Q: What is the target, and where does the binder sit?

A: It is a cyclophilin-like domain-containing protein from Desulfovibrio. The site combines an aromatic patch with charged strand and loop residues.

Q: The target sequence is: MLLKLLRMSARLFLRAVFLVLLTSLPVQDAAAGPGDVQVRLLFAGQEARVVLKDTPAARGLCALLPLELTFEDYNATEKIAVLPKRLSIGESPTICDPEPGTLAYFIPWGNLAIFYRDFRLSRNLVPLGRVVSGLEALGSMQGDFLLRMERVQ

The starting 75-residue minibinder is: DEEEERARRERRIFLIAQRELIDLADRLGKDPRRIAELEFDPDATLDEQFKEFAEGGLVDEEALKAVVRKFEREE

A model of the two together, with the target as the first chain:
Amino acid sequence: MLLKLLRMSARLFLRAVFLVLLTSLPVQDAAAGPGDVQVRLLFAGQEARVVLKDTPAARGLCALLPLELTFEDYNATEKIAVLPKRLSIGESPTICDPEPGTLAYFIPWGNLAIFYRDFRLSRNLVPLGRVVSGLEALGSMQGDFLLRMERVQ
Amino acid sequence: DEEEERARRERRIFLIAQRELIDLADRLGKDPRRIAELEFDPDATLDEQFKEFAEGGLVDEEALKAVVRKFEREE
């Protein structure tokens, strides 16, 4: 009896220590590193940060910055804004299984999409980057809102 | 204000339906750009606008009916 409880406690303790170590670190495993291209999203006096992928489409977005766009909710899963110019896709991936924090470009509409919930595996959806901070604030916006996108120096 | 809310709700339905049809057209080897270019008209009924997706062979009528039935149940 006691030996079983000690074995369970040891395994549970190791899992708890491992989980505590993972959760006691900043939840920013996707945090930007040196040389990453970051974009600042400014909206309603708040800020979110995106790390861009190193792809032709993501570089194309970066070349359009700074931008000020009106974002709106789509299907309670993403915030979308039409870009003023279509991105050149090049060799960029064009299929995406978006997760909360995915920044993507939907080719047929020519829009940016920032996912704050899961969505289905999608064709013609080009992954551009990920939100590394401020996603909850962005996802909580009600109605249409202005959002300024600019490179972080 | 009631008209604005109705128009916003109908636009959300239109956009969701439009994206489903874009995905279907792409899977069928049709050009999704023609579907994607249709714009929401707040002065027309949803039924009138959904018929535009079928006109000119953009998508077949049975595929459109299947998509519309989904949104009618969620409505």

How do they meet?

A: Mainly through the binder's first helix, which lies across target Tyr74, Phe106 and Trp109. All structures and binding effects here are predicted, not measured.

Q: What comes of editing binder isoleucine 16 to leucine, aspartate 23 to glutamate and glutamate 37 to alanine?

A: This mutant ranks far lower. Originally, Ile16 touches target Tyr74 and Asn75, and Asp23 pairs with target Arg120. The mutant has no reliable placement, and no single edit can be blamed.

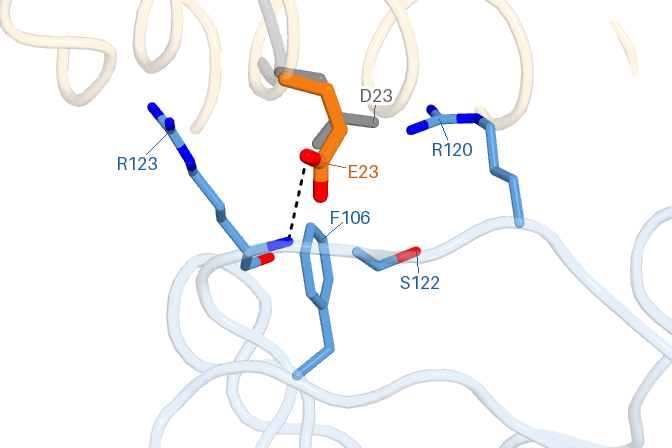
Aspartate 23 to glutamate near target Arg120, with the old side chain gray, the new orange and target residues blue. Only one of the repeated predictions is pictured each time, with dashes for its possible hydrogen bonds; the discussion ignores those that don't recur across predictions.

Q: And glutamate 37 to alanine with glutamate 62 to alanine?

A: They are predicted to diminish binding sharply. Neither glutamate consistently touches the target, so contacts don't explain it.

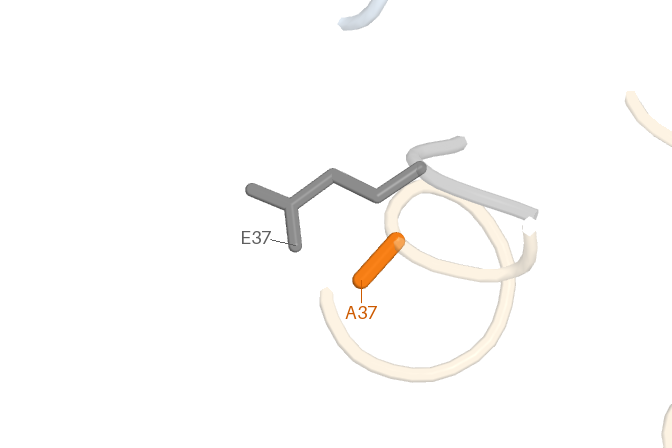
Glutamate 37 to alanine, with no target residue nearby.

Q: Glutamate 10 to alanine with isoleucine 16 to leucine?

A: It ranks far lower, without convincing docking. Only position 16 has steady target contacts to lose, but its effect isn't isolated.

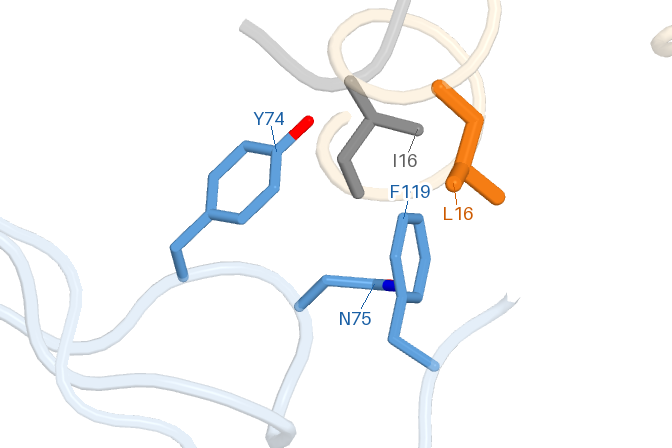
Isoleucine 16 to leucine near target Tyr74 and Asn75.

Q: Aspartate 23 to glutamate, proline 32 to tyrosine and lysine 51 to arginine?

A: This ranks higher and becomes the working design. Glu23 keeps the salt bridge to target Arg120. On the second helix, Tyr32 gains packing against target Pro108 and Asn124, while Arg51 stays outside the interface. The added ring may outweigh binder Ile22 losing contact with target Phe106, though the edits aren't separated.

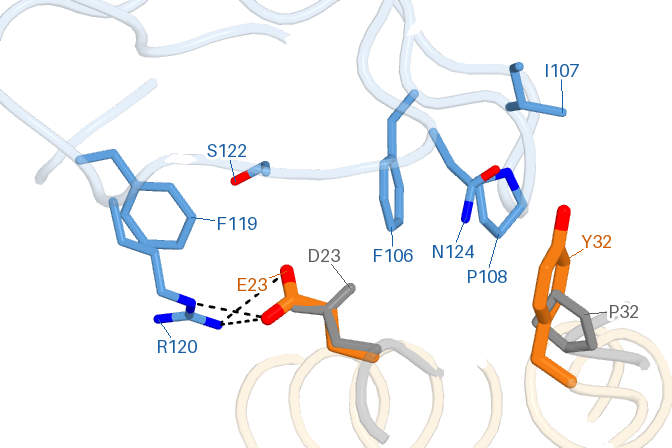
Aspartate 23 to glutamate and proline 32 to tyrosine near target Pro108, Arg120 and Asn124.

Q: How about arginine 19 to valine and glutamate 20 to aspartate?

A: The mutant ranks far lower and cannot be placed confidently. Arg19 normally nestles among target Tyr74, Phe106, Trp109 and Phe119 and pairs with target Glu78. Valine lacks that reach and charge, and shortening Glu20 may strain its bridge to target Arg120.

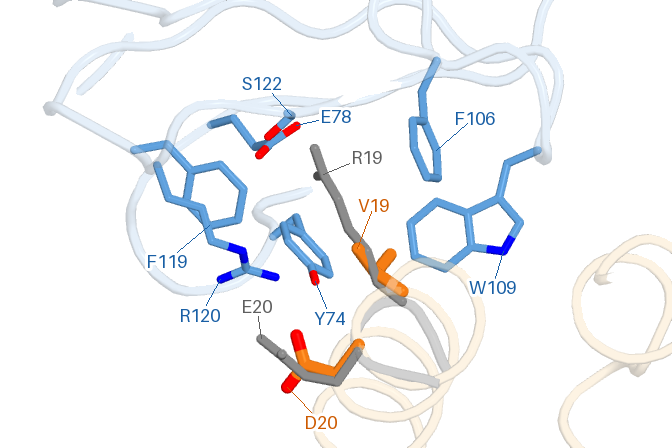
Arginine 19 to valine and glutamate 20 to aspartate, overlaid on the earlier pose near target Glu78 and Arg120.

Q: Isoleucine 16 to leucine with glutamate 62 to alanine?

A: Together they are predicted to boost binding, and both are kept. Leu16 touches target Tyr74 and Asn75 as isoleucine does, and position 62 makes no steady contact. Both edits appear in earlier, lower-ranking mutants, so the surrounding sequence seems to matter.

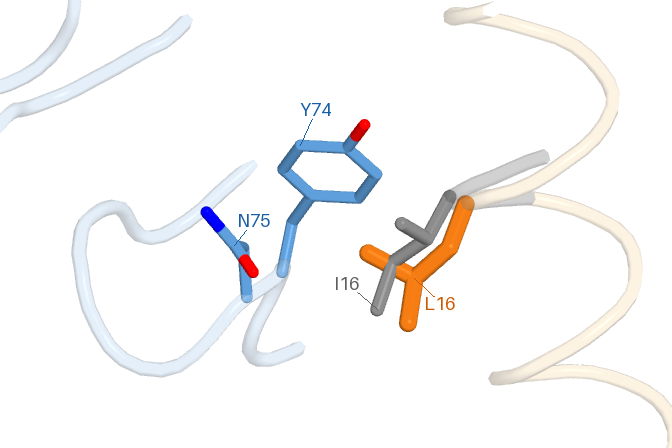
Isoleucine 16 to leucine beside target Tyr74 and Asn75.

Q: Leucine 16 to methionine, glutamine 18 to leucine and aspartate 26 to glycine?

A: That ranks far lower, with uncertain docking. Leucine cannot reproduce Gln18's hydrogen bond to target Trp109. Glycine forfeits Asp26's links to target Arg123 and Asn124 and may loosen the helix. Methionine's part is unclear.

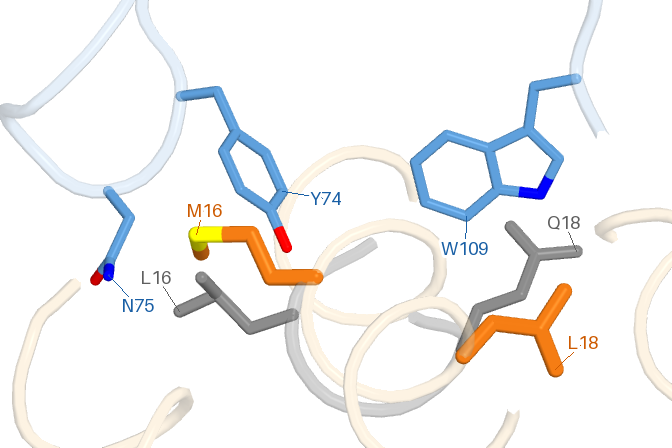
Leucine 16 to methionine and glutamine 18 to leucine near target Tyr74 and Trp109.

Q: Leucine 16 to arginine and aspartate 31 to asparagine?

A: Predicted binding diminishes greatly. Arg16 still touches target Tyr74 and hydrogen-bonds to Asn75, but binder Leu15 loses target Tyr74, and binder Asp26 its bond to target Asn124. Perhaps the long side chain shifts the helix. Asn31 has no steady contact.

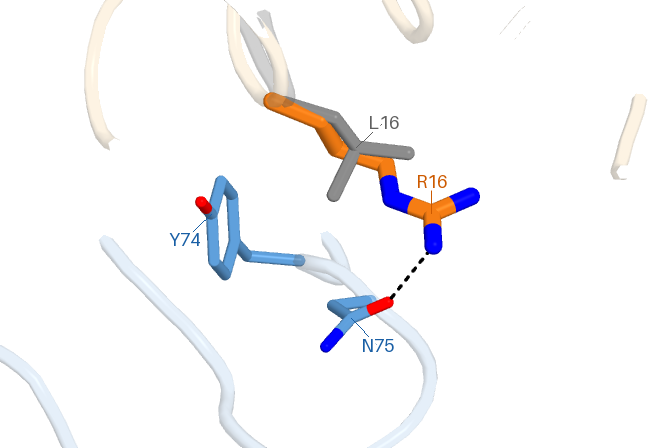
Leucine 16 to arginine beside target Tyr74 and Asn75.

Q: What of glutamate 20 to tryptophan, isoleucine 22 to valine and arginine 27 to aspartate?

A: It ranks far lower, with no dependable pose. Tryptophan removes a charge partner for target Arg120, and valine may cover target Pro108 and Trp109 less fully. Arg27 only grazes target Arg123 beforehand.

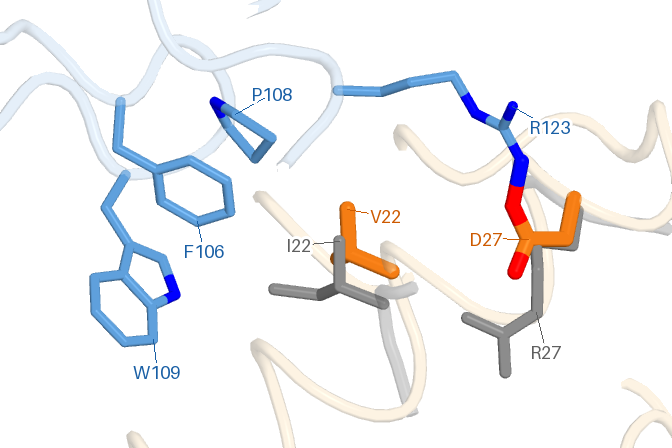
Isoleucine 22 to valine and arginine 27 to aspartate near target Pro108, Trp109 and Arg123.

Q: Leucine 16 to threonine, arginine 19 to tyrosine and glutamate 20 to histidine?

A: These are predicted to diminish binding steeply. Tyr19 lies against target Phe106 and Trp109 and hydrogen-bonds to target Arg120, but positions 19 and 20 lose their salt bridges. Target Tyr74 also loses packing from positions 15 and 19, and Thr16 scarcely reaches it.

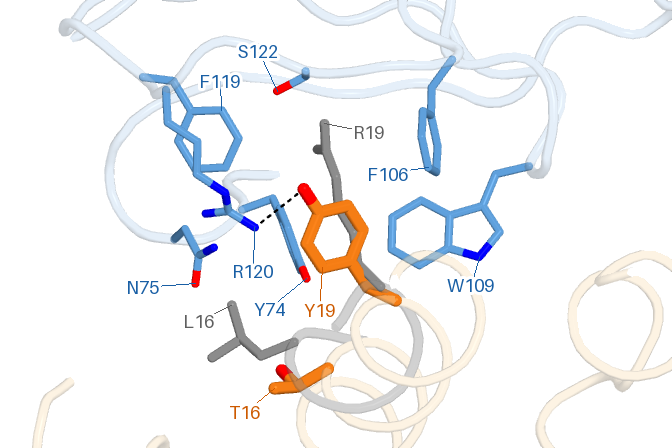
Arginine 19 to tyrosine and leucine 16 to threonine near target Tyr74, Phe106 and Trp109.

Q: Arginine 19 to glutamate with glutamate 23 to glutamine?

A: The pair ranks far lower, leaving the pose unresolved. Glu19 would probably repel target Glu78, and neutral Gln23 cannot form a salt bridge with target Arg120.

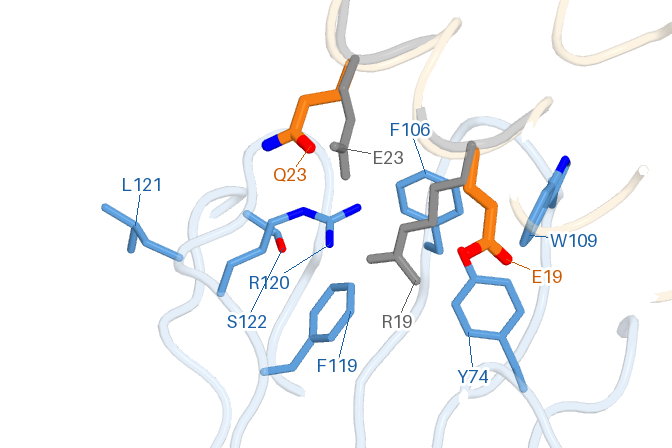
Arginine 19 to glutamate and glutamate 23 to glutamine, overlaid on the earlier pose near target Trp109 and Arg120.

Q: Arginine 11 to glutamate, arginine 19 to alanine and aspartate 26 to asparagine?

A: Binding is predicted to diminish greatly, and docking is unreliable. The edits remove charge partners for target Glu72, Glu78 and Arg123, respectively, and alanine likely leaves the aromatic patch underfilled.

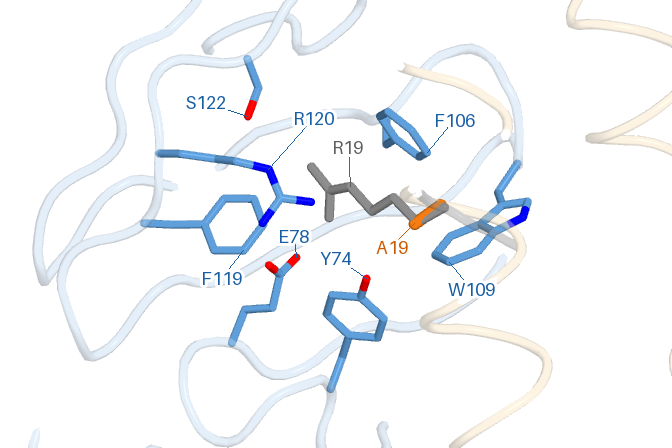
Arginine 19 to alanine, overlaid on the earlier pose near target Tyr74, Glu78 and Trp109.

Q: How about glutamate 10 to alanine, arginine 12 to glutamine and glycine 56 to glutamine?

A: This ranks higher, and all three enter the working design. Gln12 merely brushes target Asp73 and the others make no steady contact, so the interface explains little. Alanine and glutamine might stabilize their helices.

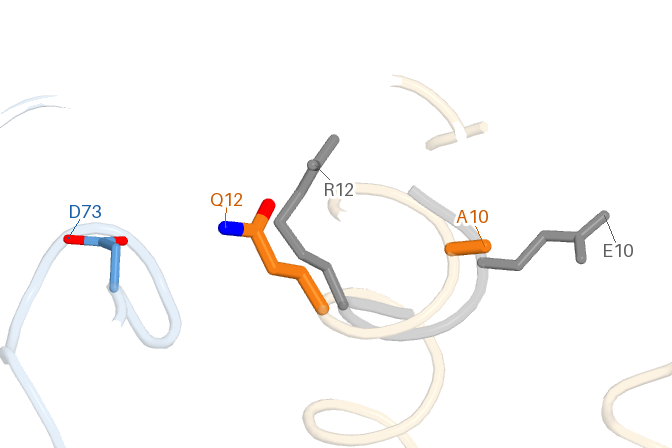
Arginine 12 to glutamine and glutamate 10 to alanine, with target Asp73.

Q: Arginine 27 to glutamate, aspartate 41 to asparagine and phenylalanine 71 to glutamate?

A: The mutant ranks lower. None of these positions steadily touches the target, but a salt bridge between binder Arg8 and target Asp144 disappears, suggesting an indirect effect.

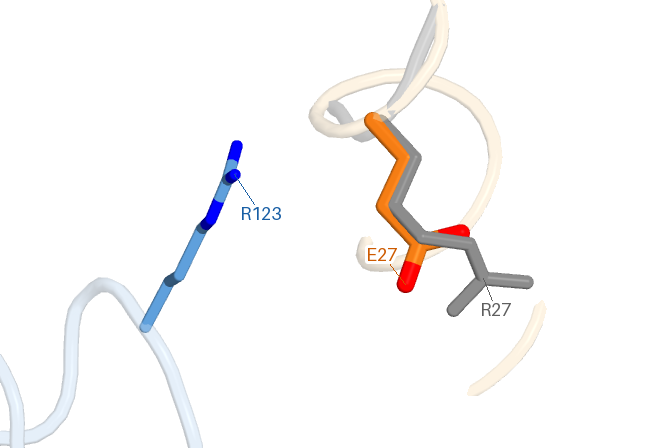
Arginine 27 to glutamate near target Arg123.

Q: Glutamate 4 to arginine and lysine 65 to glutamate?

A: The ranking is essentially unchanged, so the working design stays. Neither position engages the target with either charge.

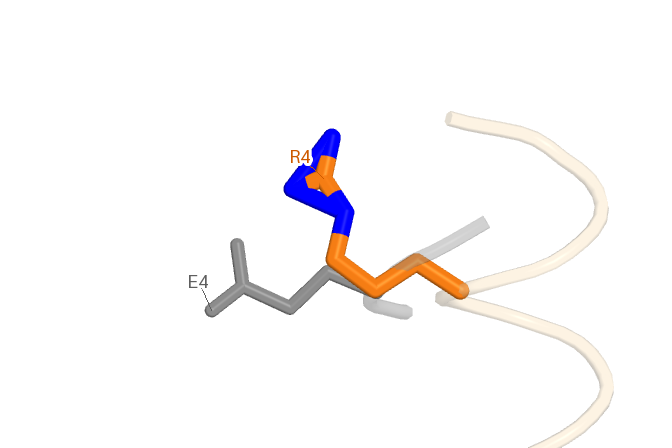
Glutamate 4 to arginine, with no target residue nearby.

Q: Leucine 15 to isoleucine, arginine 19 to glutamate and glutamate 23 to lysine?

A: It ranks far lower and finds no trustworthy placement. The reversals would set like charges against target Glu78 and Arg120, and isoleucine may disturb Leu15's fit against target Tyr74 and Trp109.

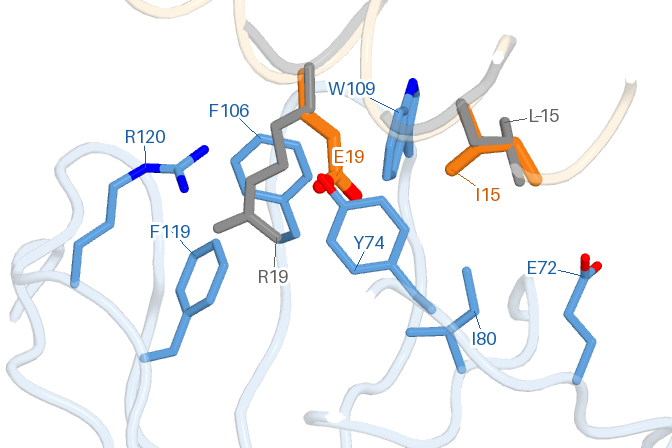
Arginine 19 to glutamate and leucine 15 to isoleucine, overlaid on the earlier pose near target Tyr74 and Trp109.

Q: Which design is best overall?

A: The working design, which ranks far higher than the start and has a confidently predicted interface: DEEEERARRARQIFLLAQRELIELADRLGKDYRRIAELEFDPDATLDEQFREFAEQGLVDEAALKAVVRKFEREE

It carries forward Ala10, Gln12, Leu16, Glu23, Tyr32, Arg51, Gln56 and Ala62.

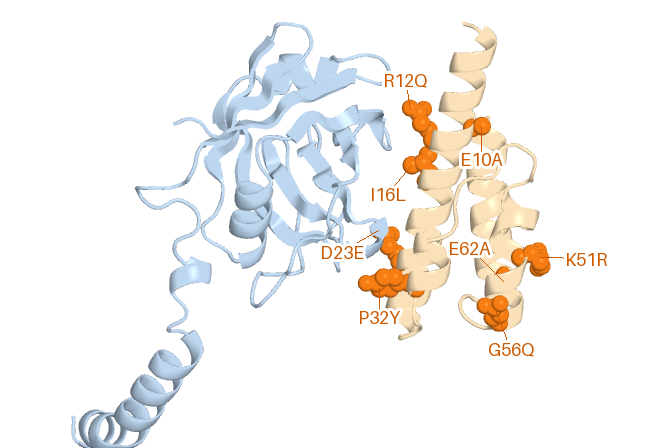
The final complex, target pale blue and binder pale orange, with changed side chains as orange spheres.

Q: So what does this target want?

A: The predictions favor a helix with Arg19 reaching across the target's aromatic patch to its Glu78. Around that, binder Leu15, Leu16 and Ile22 supply nonpolar packing against target Tyr74, Pro108 and Trp109, and Gln18 hydrogen-bonds to that tryptophan. Binder Tyr32 and Ala36 cover target Pro108 from the second helix.

They also favor complementary charges: binder Arg8 and Arg11 facing target Asp144 and Glu72, and binder Glu23 and Asp26 facing target Arg120 and Arg123. They disfavor replacing Arg19, neutralizing or reversing these paired charges, and putting arginine or threonine at position 16, though each lesson rests on combined edits.